# Side-chain swaps in a nanobody modelled against HPr

An isoleucine near the start of a short helix, flanked by serines and other isoleucines, marked the site studied here. The target was the phosphocarrier protein HPr from Halobacteroidaceae, and the binder was a nanobody (VHH).

Target sequence: MVTKEVKIKNQTGLHARPAALLVDVANKFESELKIIHGNKEANVKSIISLISLAIGCDDAVIIQGDGVDEEEAVAEIATIIKGKFNE

Starting nanobody: DVQLVESGGGSVQAGGSLRLSCAASGRTSGIENYAWFRQAPGKEREFVVAIDWSGVVLSYADSVKGRFTISVDNAKDTVYLQMNSLKPEDTAVYYCAAEAFDSRRGRYEQYWGLGTQVTVSS

The predicted pose of the binder on its target:
Amino acid sequence: MVTKEVKIKNQTGLHARPAALLVDVANKFESELKIIHGNKEANVKSIISLISLAIGCDDAVIIQGDGVDEEEAVAEIATIIKGKFNE
Amino acid sequence: DVQLVESGGGSVQAGGSLRLSCAASGRTSGIENYAWFRQAPGKEREFVVAIDWSGVVLSYADSVKGRFTISVDNAKDTVYLQMNSLKPEDTAVYYCAAEAFDSRRGRYEQYWGLGTQVTVSS
């Protein structure tokens, strides 16, 4: 299991389009993938769960991966977030 | 494999209430999440509220907090949206959505209803 803290920097936060991009990337990996914000968490492979977190700009989140490809998966998700979801 | 049918839409004056239903049928045993989305004319579809299969609310959109309440009745595979204190900006087509995890493919499958119209007059 690996974790990485990242801050959301795109202006609109984790809404429909950024969430869909994360789901597409997460589906490439076998690991369980979660985003944790405060006392709430969402499976990164579930677009309904991601959007329901209501994560906005400047919110800090923890990316957690657990599985055979956990390090690669967490790194790629963190890179997309740091790249502001290619916006 | 899953069909969602919304009902309960209609026209109401501002300040009024409506209750929407979303009946799920087909292979419903795998559904983990339900949500309501809405789309006003000329706008993109937006999130309203989500609930998991066990009845735990995941989130309400800020614009509806305190006015809308979601619930689920697993005996009927039906999700409800109680909409109170309705405003003209709530006018939209309301869509029910569901997600079921497909363990063979390692991903969620999403299902959508055809929508039900809600019109709020000032």
């Amino acid at each position: 299991m690996v974790t990485k803290e990242v801050k959301i920097k795109n202006q609109t936060g984790l809404h429909a389009r950024p969430a869909a991009l994360l789901v597409d990337v997460a589906n490439k990996f076998e690991s369980e993938l979660k985003i944790i914000h405060g006392n709430k968490e969402a499976n990164v492979k579930s677009i309904i769960s991601l959007i329901s977190l209501a994560i906005g700009c400047d919110d800090a989140v923890i990316i957690q991966g657990d599985g055979v490809d956990e390090e690669e998966a967490v790194a790629e998700i963190a890179t997309i977030i740091k790249g502001k979801f290619n916006e | 494999d899953v069909q969602l049918v919304e009902s309960g839409g209609g026209s109401v004056q501002a300040g009024g209430s409506l209750r929407l239903s979303c009946a799920a049928s087909g292979r419903t045993s795998g559904i983990e999440n339900y949500a309501w989305f809405r789309q006003a004319p000329g706008k993109e579809r937006e999130f309203v509220v989500a609930i998991d299969w066990s009845g735990v609310v995941l989130s309400y959109a800020d614009s509806v907090k305190g006015r809308f309440t979601i619930s689920v009745d697993n005996a009927k595979d039906t999700v409800y949206l109680q909409m109170n204190s309705l405003k003209p900006e709530d006018t939209a087509v309301y869509y029910c959505a569901a997600e079921a995890f497909d363990s063979r493919r390692g991903r969620y499958e999403q299902y959508w209803g055809l929508g039900t119209q809600v019109t709020v007059s000032s």

All structures and binding changes came from computation, and none was measured experimentally. Residues were numbered sequentially along each chain, without an antibody numbering scheme.

In the starting model, that isoleucine, target I48, lay against binder N33, A35 and E99. Binder framework residues F37 and F47 covered target I51, while CDR3 extended to target N27 and K45. Each mutant was built from, and compared with, the best design up to that point, called the current lead.

## 1. L58D

Binder L58, in CDR2, only grazed target S49 and S52. Swapping it for aspartate was predicted to destabilize the complex. The mutant could not be placed reliably, so its contacts were unknown. A charge at the interface rim may have been costly to shield from water, even where leucine contributed little contact.

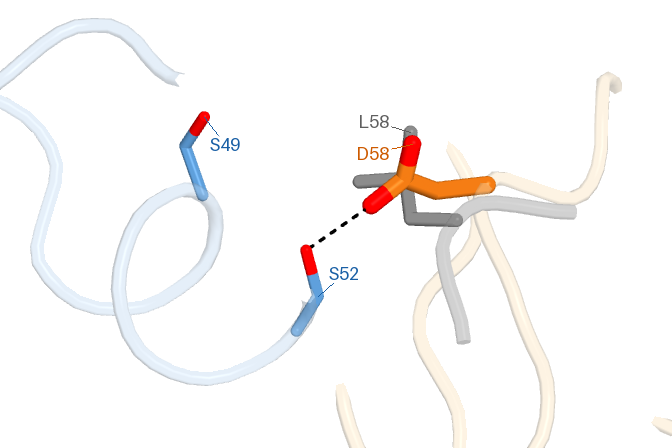
L58D near target S49 and S52, with the old side chain in gray, the new one in orange and target residues in blue. The close-ups each come from a single predicted structure, whose polar contacts are dashed; the text follows the consensus of the predictions, so the two can differ.

## 2. E99L

In CDR3, E99 hydrogen-bonded to target S46 and to the backbone of I47 and I48, and also rested against S46 and I48. With leucine there, predicted affinity decreased sharply, and no dependable binding mode emerged. The first turn of a helix exposes backbone NH groups that suit a carboxylate, and leucine presumably left them without a partner.

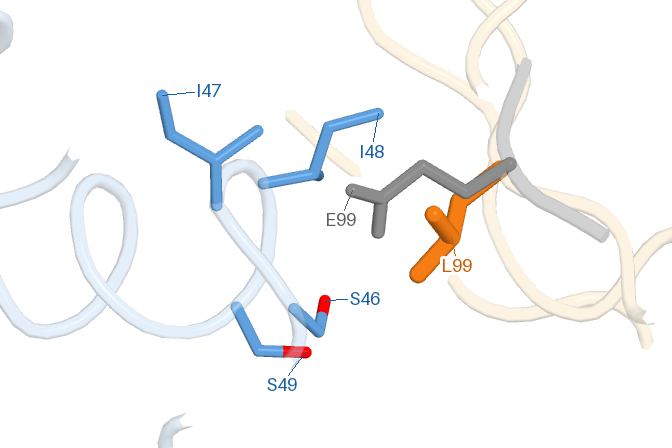
E99L overlaid on the lead's pose, with target S46, I47, I48 and S49.

## 3. A97D

A97, at the base of CDR3, made marginal contact with target I48. The aspartate mutant performed about as well in silico as the current lead and was not adopted. D97 still skimmed I48, while two contacts elsewhere disappeared: binder F47 with target S52, and binder Q110 with target I47. Those losses apparently mattered little in this mutant.

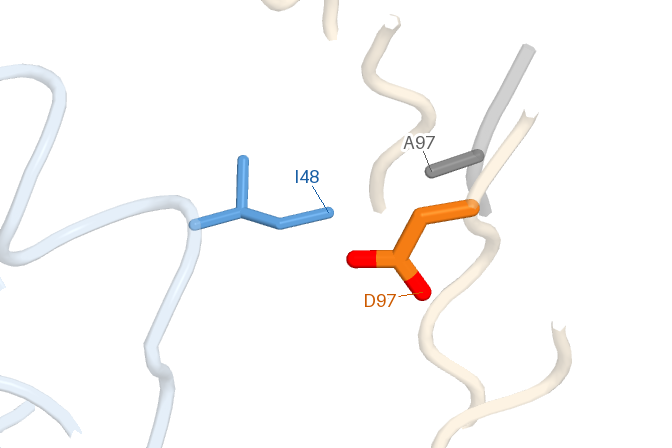
A97D beside target I48.

## 4. D52T + Q110L

Binder D52, in CDR2, had no persistent contact with the target, whereas Q110, in CDR3, lay against target I47. With both swaps the modelled interface improved, and this mutant became the current lead.

T52 stayed clear of the target, but L110 contacted both I47 and I48. A leucine is a plausible partner for two exposed isoleucines, since it can bury their nonpolar surface. Neither swap was tested alone, however, so the gain belonged to the pair.

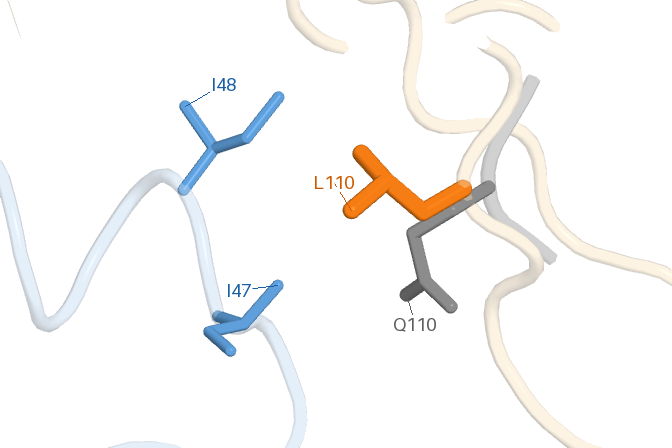
Q110L with target I47 and I48.

## 5. L58E

In the new lead, binder L58 brushed target I48 and S52. The glutamate mutant underperformed in silico, even though E58 formed a hydrogen bond to S52. Both acidic residues had now fared worse than leucine here, suggesting that one added bond did not repay the cost of bringing a negative charge to this edge.

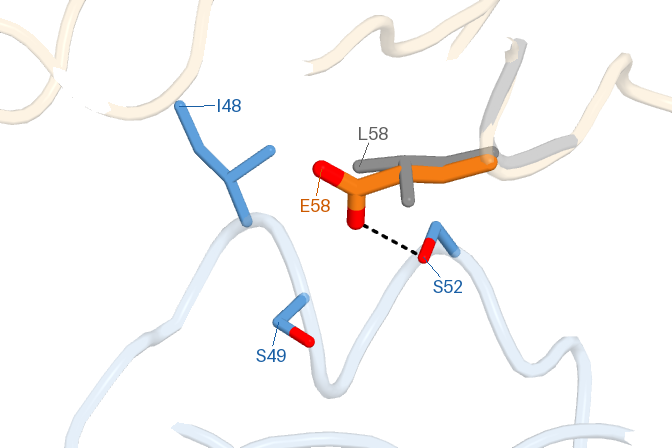
L58E near target I48, S49 and S52.

## 6. A35L

The methyl group of A35, in CDR1, sat against target I48. Enlarging it to leucine was predicted to destabilize the complex severely, and the model found no convincing placement. Although leucine matches isoleucine in chemistry, it probably occupied the space that I48 itself needed.

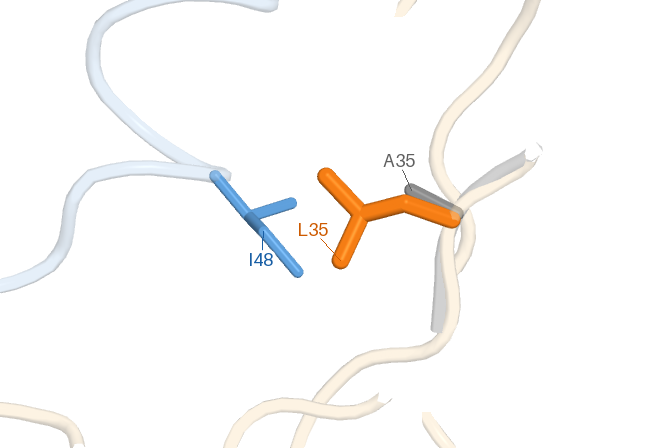
A35L overlaid on the lead's pose, with target I48.

## 7. L58Y + E99F

Two aromatic residues were introduced together. Binder L58 had lightly touched target I48 and S52, while E99 had contacted S46 and I48 and hydrogen-bonded to S46 and the I47 backbone. The modelled interface deteriorated greatly, leaving the pose uncertain. Phenylalanine, like leucine earlier, could not replace the glutamate's hydrogen bonds. That may have been enough to explain the result, and the effect of Y58 remained unresolved.

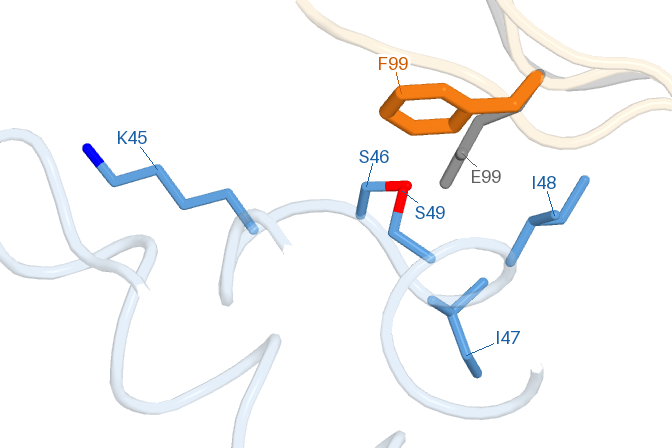
E99F overlaid on the lead's pose, with target K45 through S49.

## 8. R107P

R107, in CDR3, leaned on target N27, on a neighbouring helix. Predicted affinity decreased when proline took its place. P107 retained only a faint contact with N27. Its short ring probably lacked the reach of arginine, and its constrained backbone may also have altered the loop.

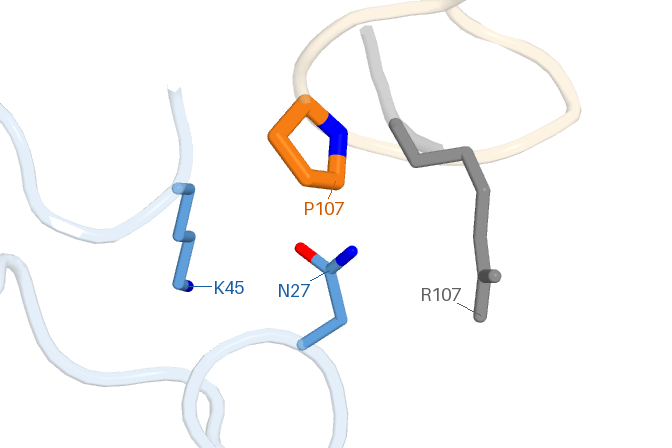
R107P with target N27 and K45.

## 9. A35G

This swap removed the methyl group through which binder A35 met target I48. The mutant underperformed the current lead in silico, though less severely than A35L had. G35 hardly reached I48. Together, the two results suggested a closely sized recess, which glycine left underfilled and leucine crowded.

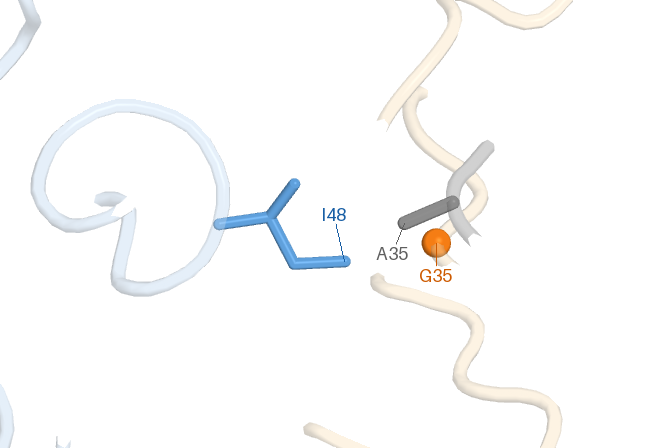
A35G next to target I48.

## 10. E99R

Arginine replaced binder E99, the residue that bonded to target S46 and the I47 backbone and lay against I48. A large destabilization of the complex was predicted, and no trustworthy pose was obtained. Arginine is polar, but it donates hydrogen bonds and carries a positive charge, both poorly suited to the start of a helix. All three replacements at this position thus pointed to a need for an acceptor, probably a negatively charged one.

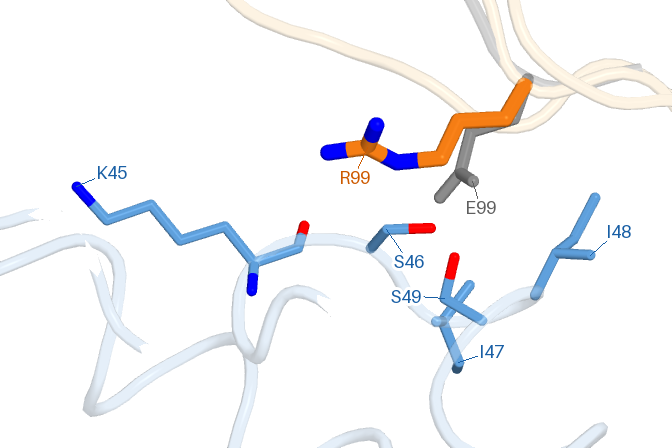
E99R overlaid on the lead's pose, with target K45 through S49.

## 11. W53S

W53, a bulky CDR2 residue, made no lasting contact with the target. The serine mutant outperformed the current lead in silico and replaced it. S53 did not engage the target either, so the contacts did not explain the gain. An indirect effect on loop shape was possible.

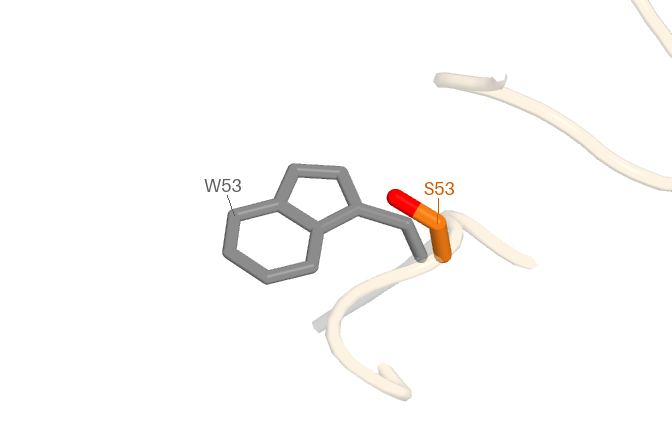
W53S, with no target residue close enough to be drawn.

## 12. S59I

Binder S59, in CDR2, rested against target S52 and hydrogen-bonded to its backbone. Isoleucine brought a steep decrease in predicted affinity. I59 still touched S52 but made no hydrogen bond, and binder Y108 lost its contact with target S46. That distant change suggested that the branched, nonpolar side chain fitted poorly and disturbed the seating of the nanobody.

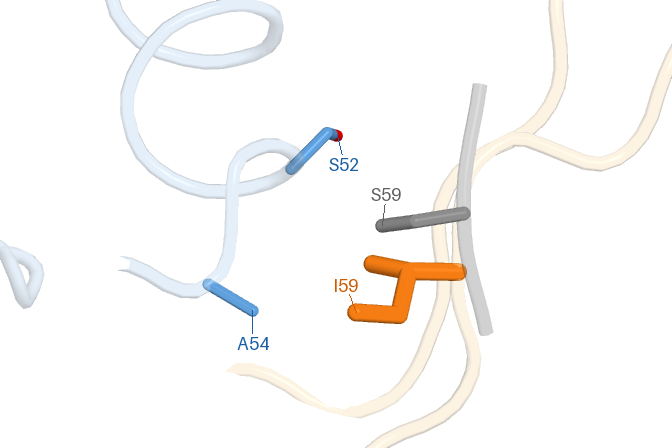
S59I with target S52 and A54.

## 13. S59H

Histidine was next placed at the same position, again removing the serine that bonded to the backbone of target S52. Predicted affinity was essentially unchanged, and the current lead kept S59. H59 lacked the hydrogen bond but lay against both S52 and A54 of the target. The bond was therefore dispensable in this mutant, perhaps because the flat ring offered compensating contact. By inference, isoleucine's shape or nonpolar character had contributed to its penalty.

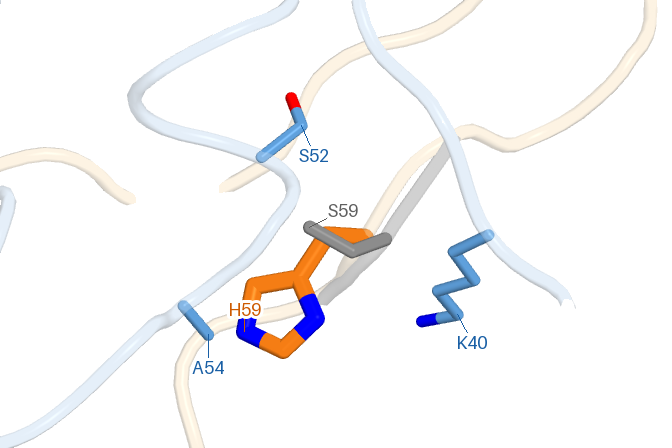
S59H with target K40, S52 and A54.

## 14. Y34F + A35L

Of these adjacent CDR1 residues, Y34 grazed target I48 and A35 sat firmly against it. The double mutant fell far short of the current lead in silico. It adopted a different pose, in which F34 had no consistent target contact and L35 only skimmed target A16 and I51. This agreed with the earlier inference that leucine crowded I48. Since A35L alone had been strongly unfavorable, little could be concluded about Y34F.

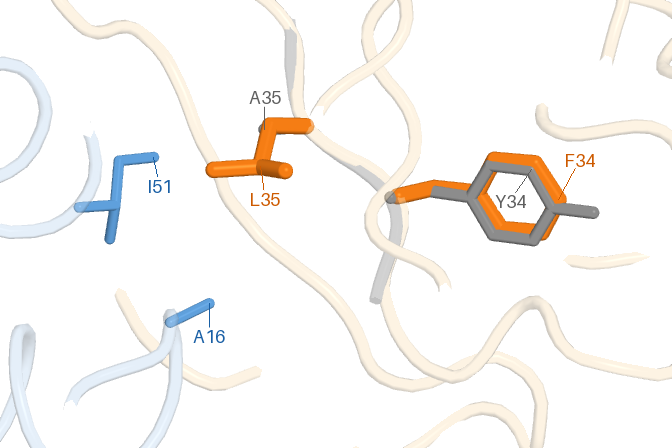
Y34F + A35L, with the old binder overlaid on the new pose and target A16 and I51 drawn.

## 15. N33D + L58Q

N33, in CDR1, hydrogen-bonded to target S46 and contacted I48, while L58 in this lead lay against target S52. The two swaps made the modelled interface deteriorate markedly.

D33 kept the I48 contact but lost the bond to S46, and Q58 still met S52. In CDR3, R107 parted from target N27 and Y108 from target S46. Aspartate lacks asparagine's donor group and would have added a second negative charge near binder E99, which may have unsettled that region. A contribution from L58Q could not be excluded.

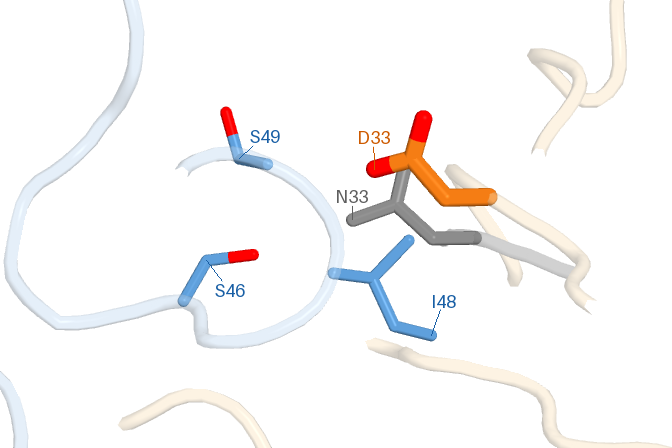
N33D with target S46, I48 and S49.

## 16. G106N

G106, in CDR3, had no regular partner on the target. The swap to asparagine was predicted to stabilize the complex, and it was carried forward into the current lead.

N106 hydrogen-bonded to the backbone of target E30 and, through its own backbone, to target K45. Binder N33 also gained a hydrogen bond to target S49. The small amide probably suited the exposed polar groups of these target loops, giving CDR3 an additional anchor.

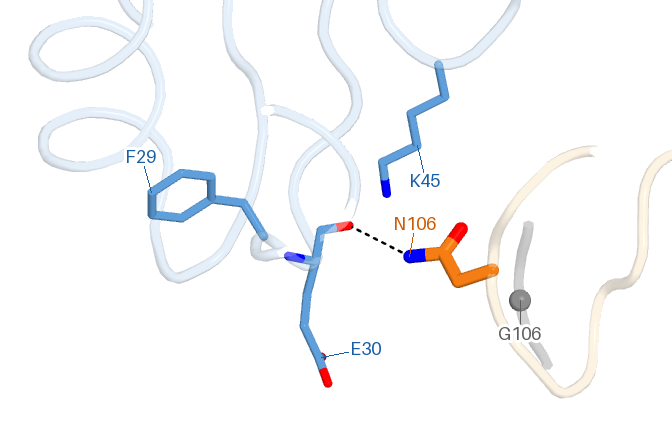
G106N with target F29, E30 and K45.

## 17. E109T

Binder E109 lay in CDR3 between two contacting residues but did not itself engage the target. Threonine left the modelled interface about as good as before, and the swap was not retained. T109 likewise found no partner, consistent with a position whose charge mattered little to the predicted complex.

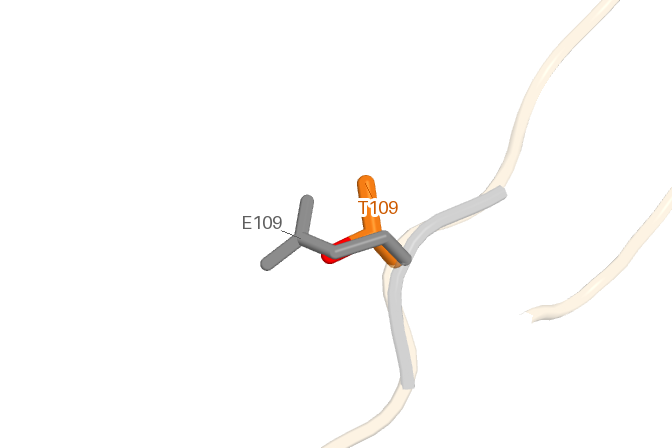
E109T, with no target residue within drawing range.

## 18. N33L + A35Y

Both CDR1 residues bordered target I48, and N33 now also hydrogen-bonded to target S46 and S49. Predicted affinity decreased drastically for the double mutant, which had no well-defined pose. Leucine could not make the asparagine's bonds, and tyrosine was larger still than the leucine already disfavored at position 35. Either swap might have been responsible.

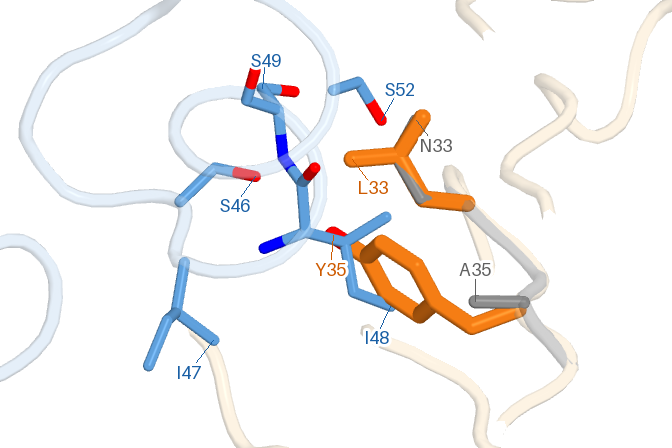
N33L + A35Y overlaid on the lead's pose, with target S46 through S49 and S52.

## The resulting design

The best design overall was mutant 16, carrying D52T + W53S + G106N + Q110L. It far outperformed the starting nanobody in silico, and its interface was predicted with confidence. Of the four changed residues, only N106 and L110 contacted the target, with L110 now resting against I48 alone.

Final nanobody: DVQLVESGGGSVQAGGSLRLSCAASGRTSGIENYAWFRQAPGKEREFVVAITSSGVVLSYADSVKGRFTISVDNAKDTVYLQMNSLKPEDTAVYYCAAEAFDSRRNRYELYWGLGTQVTVSS

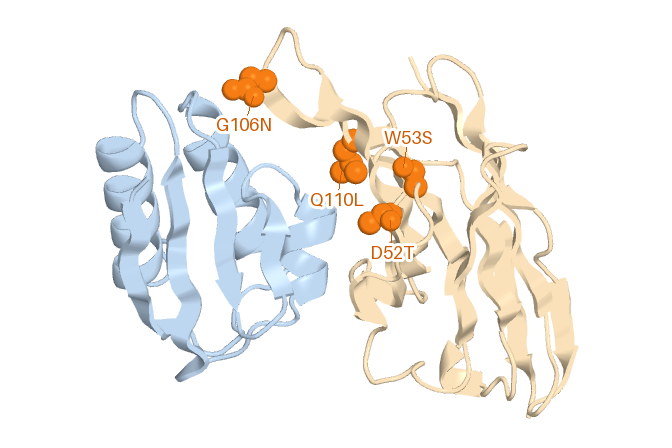
The whole final complex, with the target in pale blue, the binder in pale orange and side chains that differ from the start as orange spheres.

## What the predictions favored at this site

The predictions favored a close nonpolar fit around target I48, surrounded by specific polar contacts. Binder position 99 called for glutamate, to accept hydrogen bonds from target S46 and the backbone of I47 and I48. Position 35 called for alanine, with both smaller and larger residues disfavored. Asparagine at 33 bonded to target S46 and S49, although its replacements were tested only in pairs. Binder F37 and F47 covered target I51, and Y108 met target K45 and S46, but these three were never varied.

At the periphery, the models preferred asparagine at binder position 106, arginine over proline at 107, and serine or histidine at 59. Leucine at 110 was favored together with threonine at 52, and serine was preferred to tryptophan at 53 for reasons the contacts did not reveal. The changes to avoid, on these predictions, were nonpolar or positive residues at 99, added bulk at 35, acidic residues at 58 and isoleucine at 59.